TnpA is a transposase from Helicobacter pylori, and the sequence used here may cover only part of it. The site addressed by the binder, an antibody Fv, is mostly helical, with nearby loops and a short stretch of strand.

Target sequence: MRKNHYPLRGYISTNRSKHNLKAHLILVCKYRKKLLQGDLNNFIKSVIDEIATQSHFIIIAMESDIDHLHLMVQYIPRMSISSIIAKIKQITTYRVWRDKRFIPLLQKHFWKEKLFGLMDFCLLYR

Starting design: VH: QVQLQQSGPRLVRPSQTLSLTCAISGDSVSARGVAWSWIRQSPSRGLEWLGRTFYLDSWQNDYAVSVKSRITVNPDTSRNQFTLQLNSVTPEDTALYYCARFAYQTGALDIWGQGTLVTVSS VL: QSALTQPASVSGSPGQSITISCTGTSSDVGDLYDLSWYQQHPDKAPKVLLYEVSKRASGVSSRFSGSKSGNTASLTISGLQAEDQADYHCSSVDIDLKTVFGGGTKLTVL

Structure prediction before any mutation:
Amino acid sequence: MRKNHYPLRGYISTNRSKHNLKAHLILVCKYRKKLLQGDLNNFIKSVIDEIATQSHFIIIAMESDIDHLHLMVQYIPRMSISSIIAKIKQITTYRVWRDKRFIPLLQKHFWKEKLFGLMDFCLLYR
Amino acid sequence: QVQLQQSGPRLVRPSQTLSLTCAISGDSVSARGVAWSWIRQSPSRGLEWLGRTFYLDSWQNDYAVSVKSRITVNPDTSRNQFTLQLNSVTPEDTALYYCARFAYQTGALDIWGQGTLVTVSS
Amino acid sequence: QSALTQPASVSGSPGQSITISCTGTSSDVGDLYDLSWYQQHPDKAPKVLLYEVSKRASGVSSRFSGSKSGNTASLTISGLQAEDQADYHCSSVDIDLKTVFGGGTKLTVL
Repeated sequence: MRKNHYPLRGYISTNRSKHNLKAHLILVCKYRKKLLQGDLNNFIKSVIDEIATQSHFIIIAMESDIDHLHLMVQYIPRMSISSIIAKIKQITTYRVWRDKRFIPLLQKHFWKEKLFGLMDFCLLYR
Repeated sequence: QVQLQQSGPRLVRPSQTLSLTCAISGDSVSARGVAWSWIRQSPSRGLEWLGRTFYLDSWQNDYAVSVKSRITVNPDTSRNQFTLQLNSVTPEDTALYYCARFAYQTGALDIWGQGTLVTVSS
Repeated sequence: QSALTQPASVSGSPGQSITISCTGTSSDVGDLYDLSWYQQHPDKAPKVLLYEVSKRASGVSSRFSGSKSGNTASLTISGLQAEDQADYHCSSVDIDLKTVFGGGTKLTVL
């Protein structure tokens, strides 16, 4: 039975047989804050979906557990997993701090740090 | 006070590489919370974002789709500057080129270089 | 076509108030909460006037104000003065934080 997978550009672009790269990413809220609940969780997941669409990698699975988020991604050899992680961290942090719904919650947990510093540390890859 | 000073040739022949430099004073090219950007302006296209470089655990780059195959933006930490290289230029690349700092805290381009008019012609 | 649409030109007389609009035409620019405005005099680099829709940059006169309704942001200049004659650009970011500009608006002070 054929399994569904992302077609890899270059090496396998000429047929249905594919080689792809998969990675399991664990992104942890800074200081293990229990932030991945309710509207914030839904928002972060929606932002990650948009990133995948625009960056042309595939989310195979995405599950959150209060203070961390598990992603299984499928990507092509010319992409680096570190750049995918950096994009996810940068964009989710930026978008969350710019959505007025979440500012009070984030300030409650991170008020001692400058905003731009928090963009670097909101979700940490393990 | 942060300032951006541009330099580079003003005339480039078609098919050559356009190279520009943006020197930073009052801030560091490796500063967190900012991105260092190149923007160009022409009568036909208005202001057009070309790309950026920024430091987040390592150096990262993002480029506009329209120029992605030809553009490179590089930081130079030893000289505290960043550069634009645009390969295989055509007369359509004739424009006024700016460097600018994007500040993540405001979501805006808060510091701009003085601009460099680059003409691509034989 | 830009994802942000501005009128090509507007005009006003000294002392009047004028408004320049900026409308998002693509879902990529979202609800414009990061919308910024830039003033550009002839032969000069753009200068940031407003960010986050309505917050004034340092040193910017209170005659410049910003607002947003739906997917349309507005820059209002009250008490129009001759030195306000310039090009005005709106700007926002897409999901990847790449900058998007409107087409620009030439303001003529009559």

Every structure and effect described here comes from structure prediction, with no binding measurements behind it. Binder residues are marked HC (heavy chain) or LC (light chain), unmarked residues belong to TnpA, and numbering runs sequentially along each chain.

At the start, HC Tyr104, LC Val93 and LC Leu97 gather around Tyr94. LC Asp34 and LC Glu52 form salt bridges with Arg98, and HC Asp57 forms another with Lys89.

## Round 1: LC 95

LC Ile95Leu is predicted to be tolerated, with no clear gain, and the starting design is kept. In CDR-L3, isoleucine rests against Glu50 and Gln54, whereas leucine retains only Gln54. The contact with Glu50 therefore seems to contribute little.

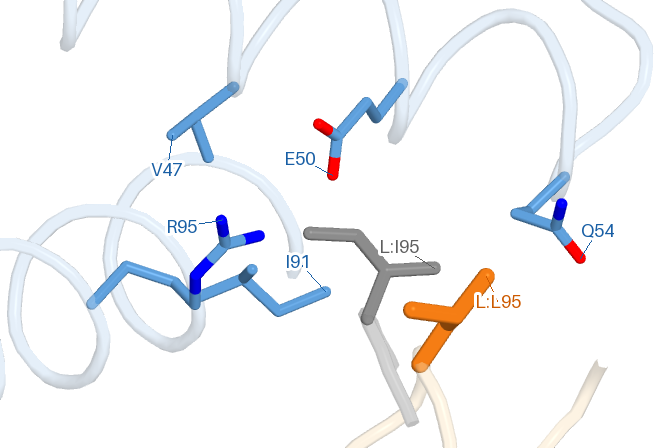
LC Ile95Leu near Glu50 and Gln54, with the old side chain gray, the new one orange and target residues blue. Each close-up shows one of several predicted models, with close polar atoms joined by dashes; some don't hold up in repeat predictions, and the text doesn't count them.

## Round 2: HC 104

With HC Tyr104Arg, predicted affinity decreases. This CDR-H3 tyrosine hydrogen-bonds to Gln90 and lies against both Gln90 and Tyr94, while the arginine variant cannot be placed reliably. Trading an aromatic ring for a flexible cation probably suits neither the packing nor a site rich in positive charge.

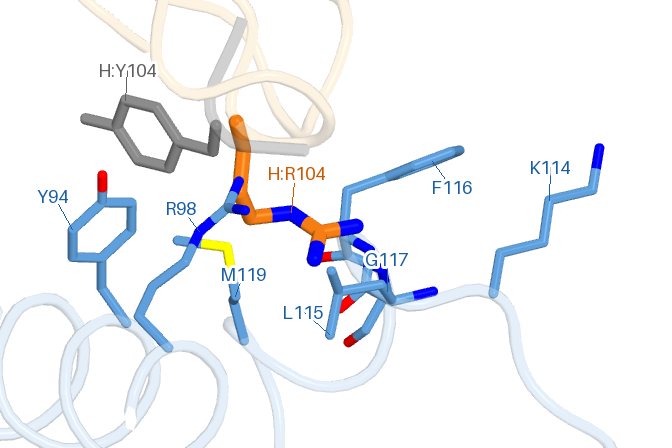
HC Tyr104Arg overlaid on the earlier pose, with Tyr94, Arg98 and Phe116.

## Round 3: HC 57 and 107

Together, HC Asp57Thr and HC Gly107Ala are expected to hurt. The first removes the CDR-H2 carboxylate paired with Lys89, and the second adds a methyl group where CDR-H3 grazes Tyr94 and Arg98. No dependable complex emerges, so lost charge and crowding both remain possible causes.

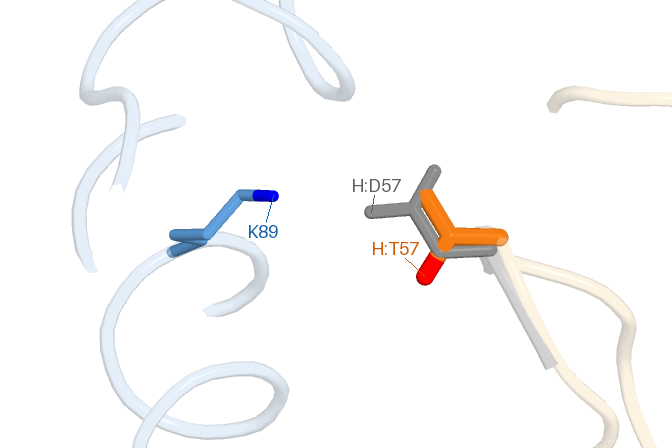
HC Asp57Thr beside Lys89, superimposed on the earlier pose.

## Round 4: HC 57 and 105

For HC Asp57Ser with HC Gln105Ser, predicted affinity is lower, and the binding geometry is uncertain. Serine cannot replace the salt bridge to Lys89. The CDR-H3 glutamine's link to Arg98 is a backbone hydrogen bond, which might survive a change of side chain, so the missing charge is the likelier cause.

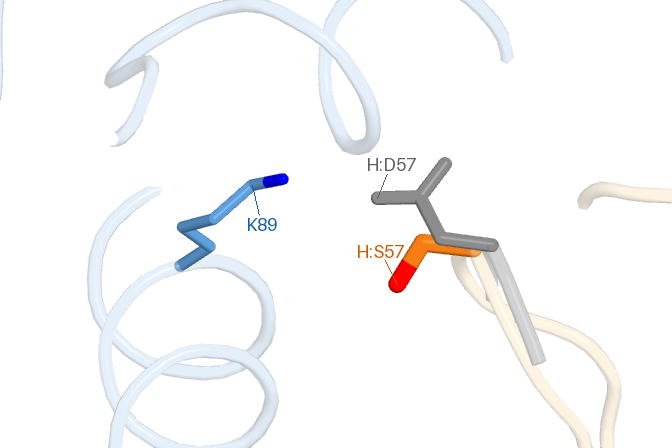
HC Asp57Ser and Lys89, shown in the earlier pose.

## Round 5: LC 94 and 96

LC Asp94Tyr plus LC Asp96Val is predicted to be damaging. In CDR-L3, LC Asp94 has no lasting target contact, and LC Asp96 only brushes Gln54, Ser55, Lys87 and Ile91. These contacts explain little, and the variant's placement is unresolved. Removing negative charge near Lys87 may matter, as may a change in loop shape.

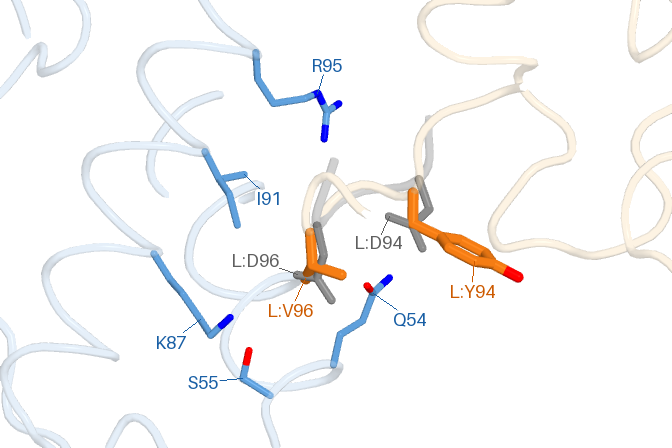
LC Asp94Tyr and LC Asp96Val, with Gln54, Ser55, Lys87 and Ile91.

## Round 6: HC 107 and LC 95

Combining HC Gly107Gln with LC Ile95Trp lowers predicted affinity. Both add bulk, the first beside Tyr94 and Arg98, the second against Glu50 and Gln54. Either could crowd the interface, but the modelled complex is too uncertain to show new contacts.

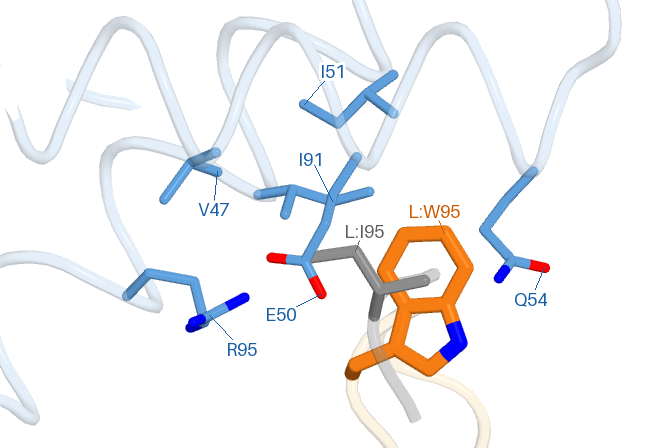
LC Ile95Trp among Glu50, Ile51, Gln54 and Ile91.

## Round 7: LC 93 and 95

The pair LC Val93Asp and LC Ile95Tyr is expected to hurt, leaving the starting design as the best design so far. Valine offers Tyr94 a nonpolar surface, where aspartate would probably be costly to bury. Tyrosine may also be too large beside Gln54. Without a trustworthy pose, neither idea can be checked.

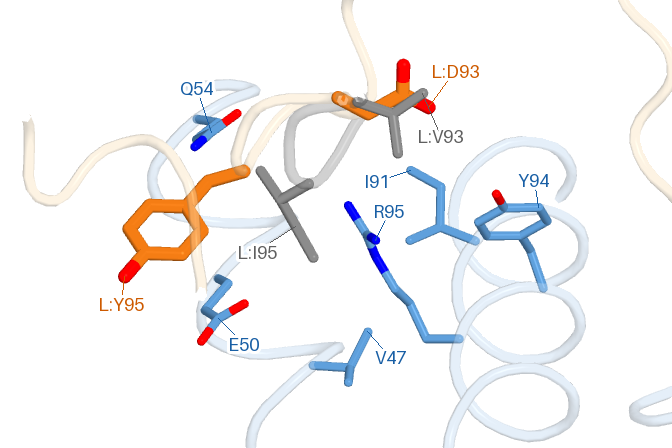
LC Val93Asp and LC Ile95Tyr laid onto the earlier pose, with Glu50, Gln54 and Tyr94.

## Round 8: HC 60 and LC 99

With HC Gln60Leu and LC Thr99Trp, predicted affinity increases, and both substitutions are carried forward. The CDR-H2 leucine keeps the contact with Ala86 and also reaches Gln90, plausibly offering a better nonpolar surface to this helix. LC position 99, in CDR-L3, makes no consistent target contact before or after, although tryptophan could act indirectly.

The surrounding interface shifts too. HC Asn61 gains a backbone hydrogen bond to Gln90 and LC Tyr33 settles against Tyr94 and Arg95, while HC Leu56 and HC Tyr104 let go of Gln90. Neither substitution can be credited alone.

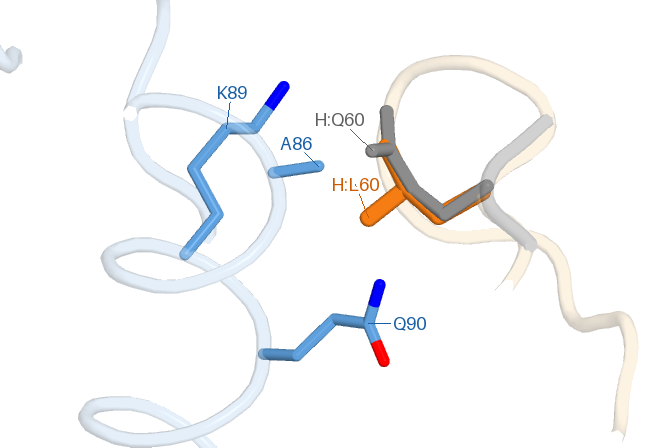
HC Gln60Leu with Ala86, Lys89 and Gln90, the old binder overlaid on the new pose.

## Round 9: HC 52 and LC 52

HC Arg52Gln with LC Glu52Ala gives much lower predicted affinity than the best design so far, and no reliable pose. The CDR-H2 arginine only skims Gln90, but the CDR-L2 glutamate lies against Arg98 and forms salt bridges with it and Lys100. Losing those ion pairs is the more evident explanation, though it is not tested separately.

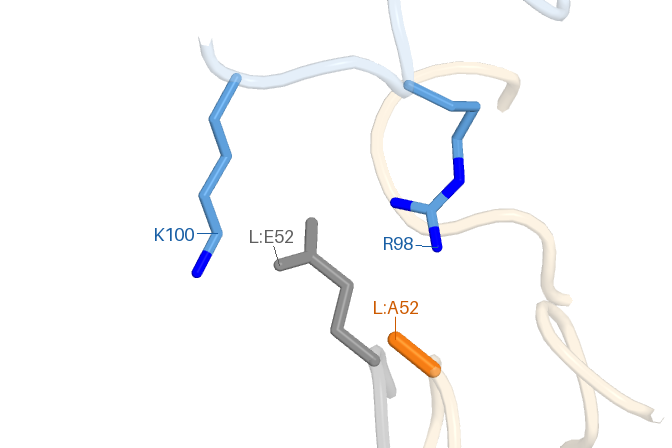
LC Glu52Ala with Arg98 and Lys100.

## Round 10: HC 33 and 57

HC Gly33Leu and HC Asp57Ser are together predicted to be very damaging. Serine again gives up the charge that pairs with Lys89. The CDR-H1 glycine has no stable target contact, but leucine there might distort the loop. The variant's own contacts cannot be assigned.

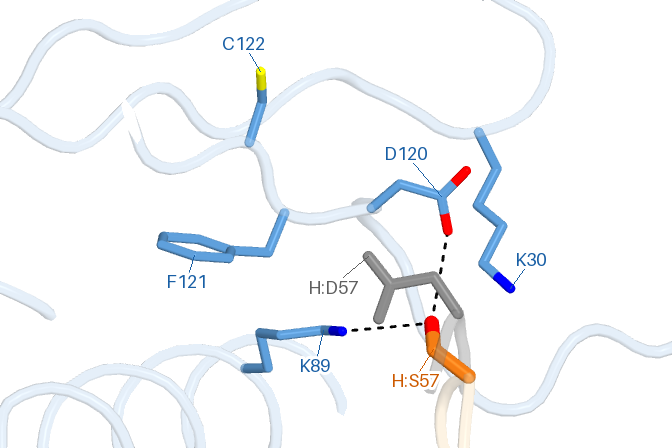
HC Asp57Ser with Lys30, Lys89 and Asp120.

## Round 11: HC 107

After HC Gly107Asp, predicted affinity decreases sharply. Glycine lies just within reach of Arg98, yet an acid here yields no credible complex. Alanine and glutamine also appear in poorer variants, which suggests that this position has little room for a side chain or needs glycine's backbone freedom.

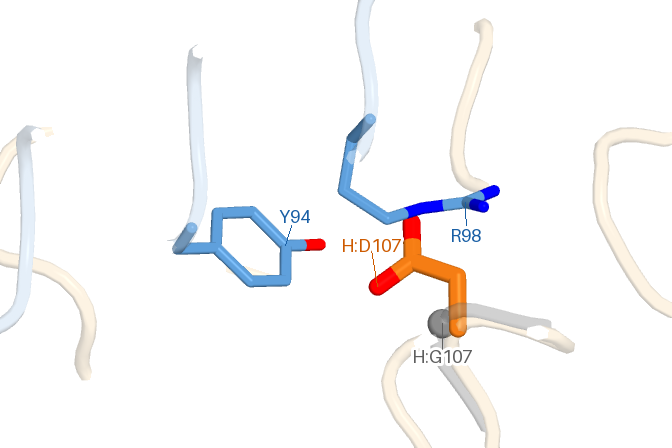
HC Gly107Asp set into the earlier pose, near Tyr94 and Arg98.

## Round 12: HC 106

HC Thr106Glu is expected to hurt considerably. Both residues make a backbone hydrogen bond from CDR-H3 to Arg98, and glutamate adds no salt bridge. Elsewhere, the bond between HC Asn61 and Gln90 disappears. That may signal a shift in how the binder sits, but the contacts do not fully explain so large an effect.

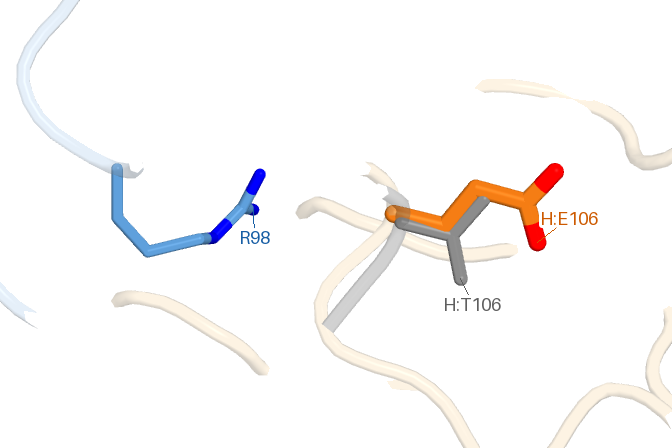
HC Thr106Glu next to Arg98.

## Round 13: HC 57 and LC 34

When HC Asp57Met accompanies LC Asp34Lys, predicted affinity is far lower and the complex is poorly defined. LC Asp34, in CDR-L1, hydrogen-bonds to Tyr94 and pairs with Arg98, which lysine would probably repel. Methionine, meanwhile, has no charge to offer Lys89. Either change could be responsible.

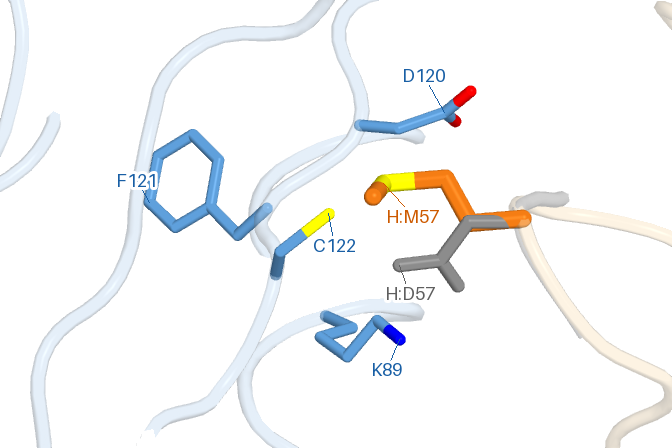
HC Asp57Met mapped onto the earlier pose, with Lys89, Asp120 and Phe121.

## Round 14: HC 56 and 105

HC Leu56Gln plus HC Gln105Lys brings a large decrease in predicted affinity. The CDR-H2 leucine now rests on Lys89 and Thr93, packing that a polar amide may reproduce poorly. Lysine adds positive charge beside the backbone link to Arg98. Both are plausible liabilities, though the variant has no settled pose to confirm them.

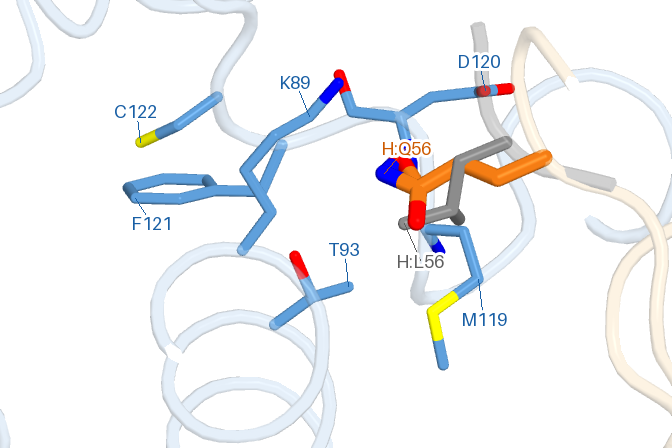
HC Leu56Gln with Lys89, Thr93 and Met119.

## Round 15: LC 33 and 95

LC Tyr33Lys with LC Ile95Thr is predicted to be advantageous, and this variant becomes the best design so far. Threonine keeps isoleucine's branched shape but turns simple packing against Gln54 into a hydrogen bond, a natural match for an amide. In CDR-L1, lysine gives up the tyrosine's contacts with Tyr94 and Arg95 and sits near the latter's positive charge. Threonine thus looks the likelier source of the gain, although the pair is never separated.

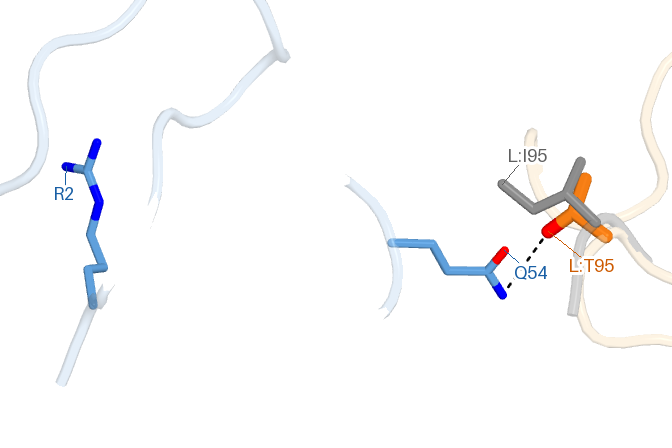
LC Ile95Thr with Gln54 and Arg2.

## Round 16: HC 58 and LC 34

HC Ser58Thr combined with LC Asp34Ile is expected to hurt greatly, and leaves the binder's position in doubt. The first is a modest CDR-H2 change at the fringe of Lys89. The second removes the carboxylate that serves both Tyr94 and Arg98. Taken with the earlier lysine variant, this suggests that losing the acid is costly even without reversing its charge.

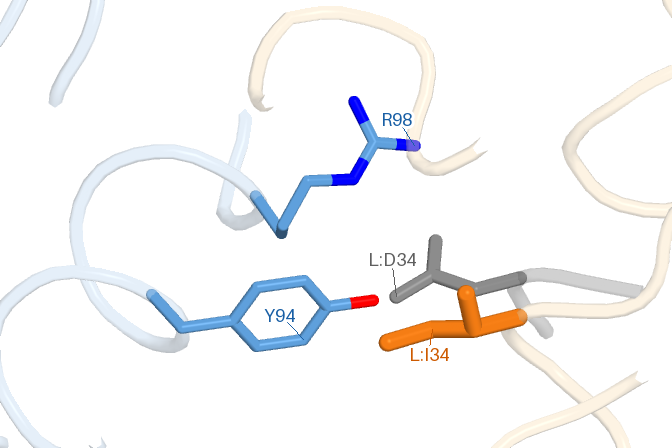
LC Asp34Ile overlaid on the earlier pose, beside Tyr94 and Arg98.

## Round 17: HC 54

With HC Phe54Glu, predicted affinity is higher, and the substitution is kept. The CDR-H2 phenylalanine merely leans on Gln90, whereas glutamate hydrogen-bonds to it, and HC Arg52 loses its own bond to that residue. New packing joins HC Leu56 to Gln90, HC Asp57 to Lys89 and HC Tyr104 to Phe116. A carboxylate probably suits both the glutamine's amide and its basic surroundings.

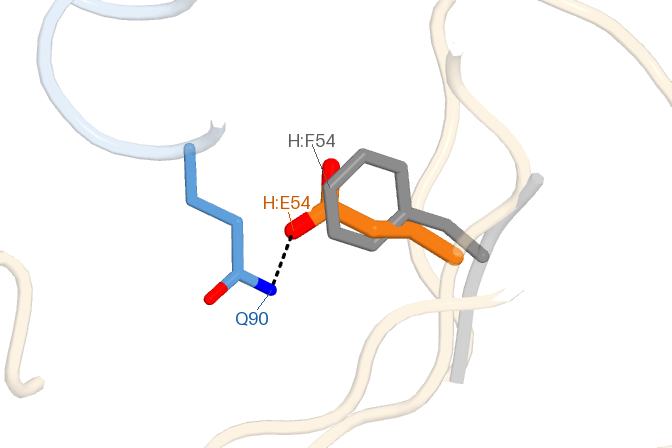
HC Phe54Glu beside Gln90.

## The resulting design

The best design overall is that of round 17, which carries HC Phe54Glu, HC Gln60Leu, LC Tyr33Lys, LC Ile95Thr and LC Thr99Trp. Its predicted affinity is far higher than that of the start, and its interface is modelled with moderate confidence.

Final sequence: VH: QVQLQQSGPRLVRPSQTLSLTCAISGDSVSARGVAWSWIRQSPSRGLEWLGRTEYLDSWLNDYAVSVKSRITVNPDTSRNQFTLQLNSVTPEDTALYYCARFAYQTGALDIWGQGTLVTVSS VL: QSALTQPASVSGSPGQSITISCTGTSSDVGDLKDLSWYQQHPDKAPKVLLYEVSKRASGVSSRFSGSKSGNTASLTISGLQAEDQADYHCSSVDTDLKWVFGGGTKLTVL

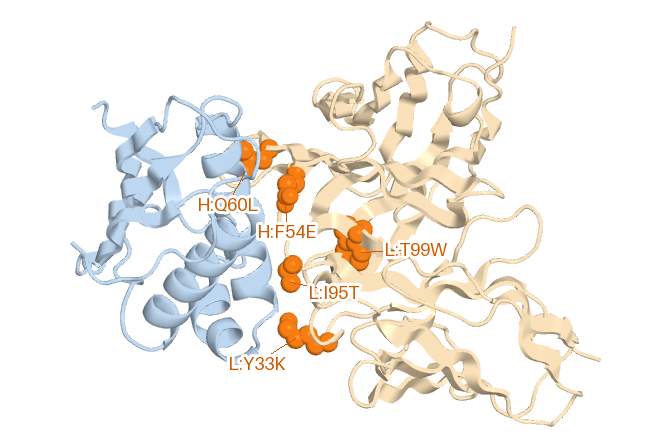
The whole final complex, with TnpA pale blue, the binder pale orange and side chains that differ from the start as orange spheres.

## What TnpA asks of a binder

The predictions favor acids placed directly against the target's basic residues: LC Asp34 and LC Glu52 at Arg98, HC Asp57 at Lys89, and LC Asp96 at Lys87. Around Tyr94 they favor aromatic and aliphatic side chains, supplied by HC Phe102, HC Tyr104, LC Val93 and LC Leu97, while leucines at HC 56 and HC 60 cover Lys89 and Gln90. The target's glutamines are well served by hydrogen-bond partners, HC Glu54 for Gln90 and probably LC Thr95 for Gln54. Of these preferences, only HC Glu54 and HC Tyr104 are supported by single substitutions.

The predictions disfavor variants that remove those acids, replace HC Tyr104 with a cation, or put a large aromatic at LC 95. Negative charge also has to be well placed, since acids at HC 106 and HC 107 are expected to hurt badly despite the nearby Arg98. At those two positions, threonine and glycine remain the favored choices.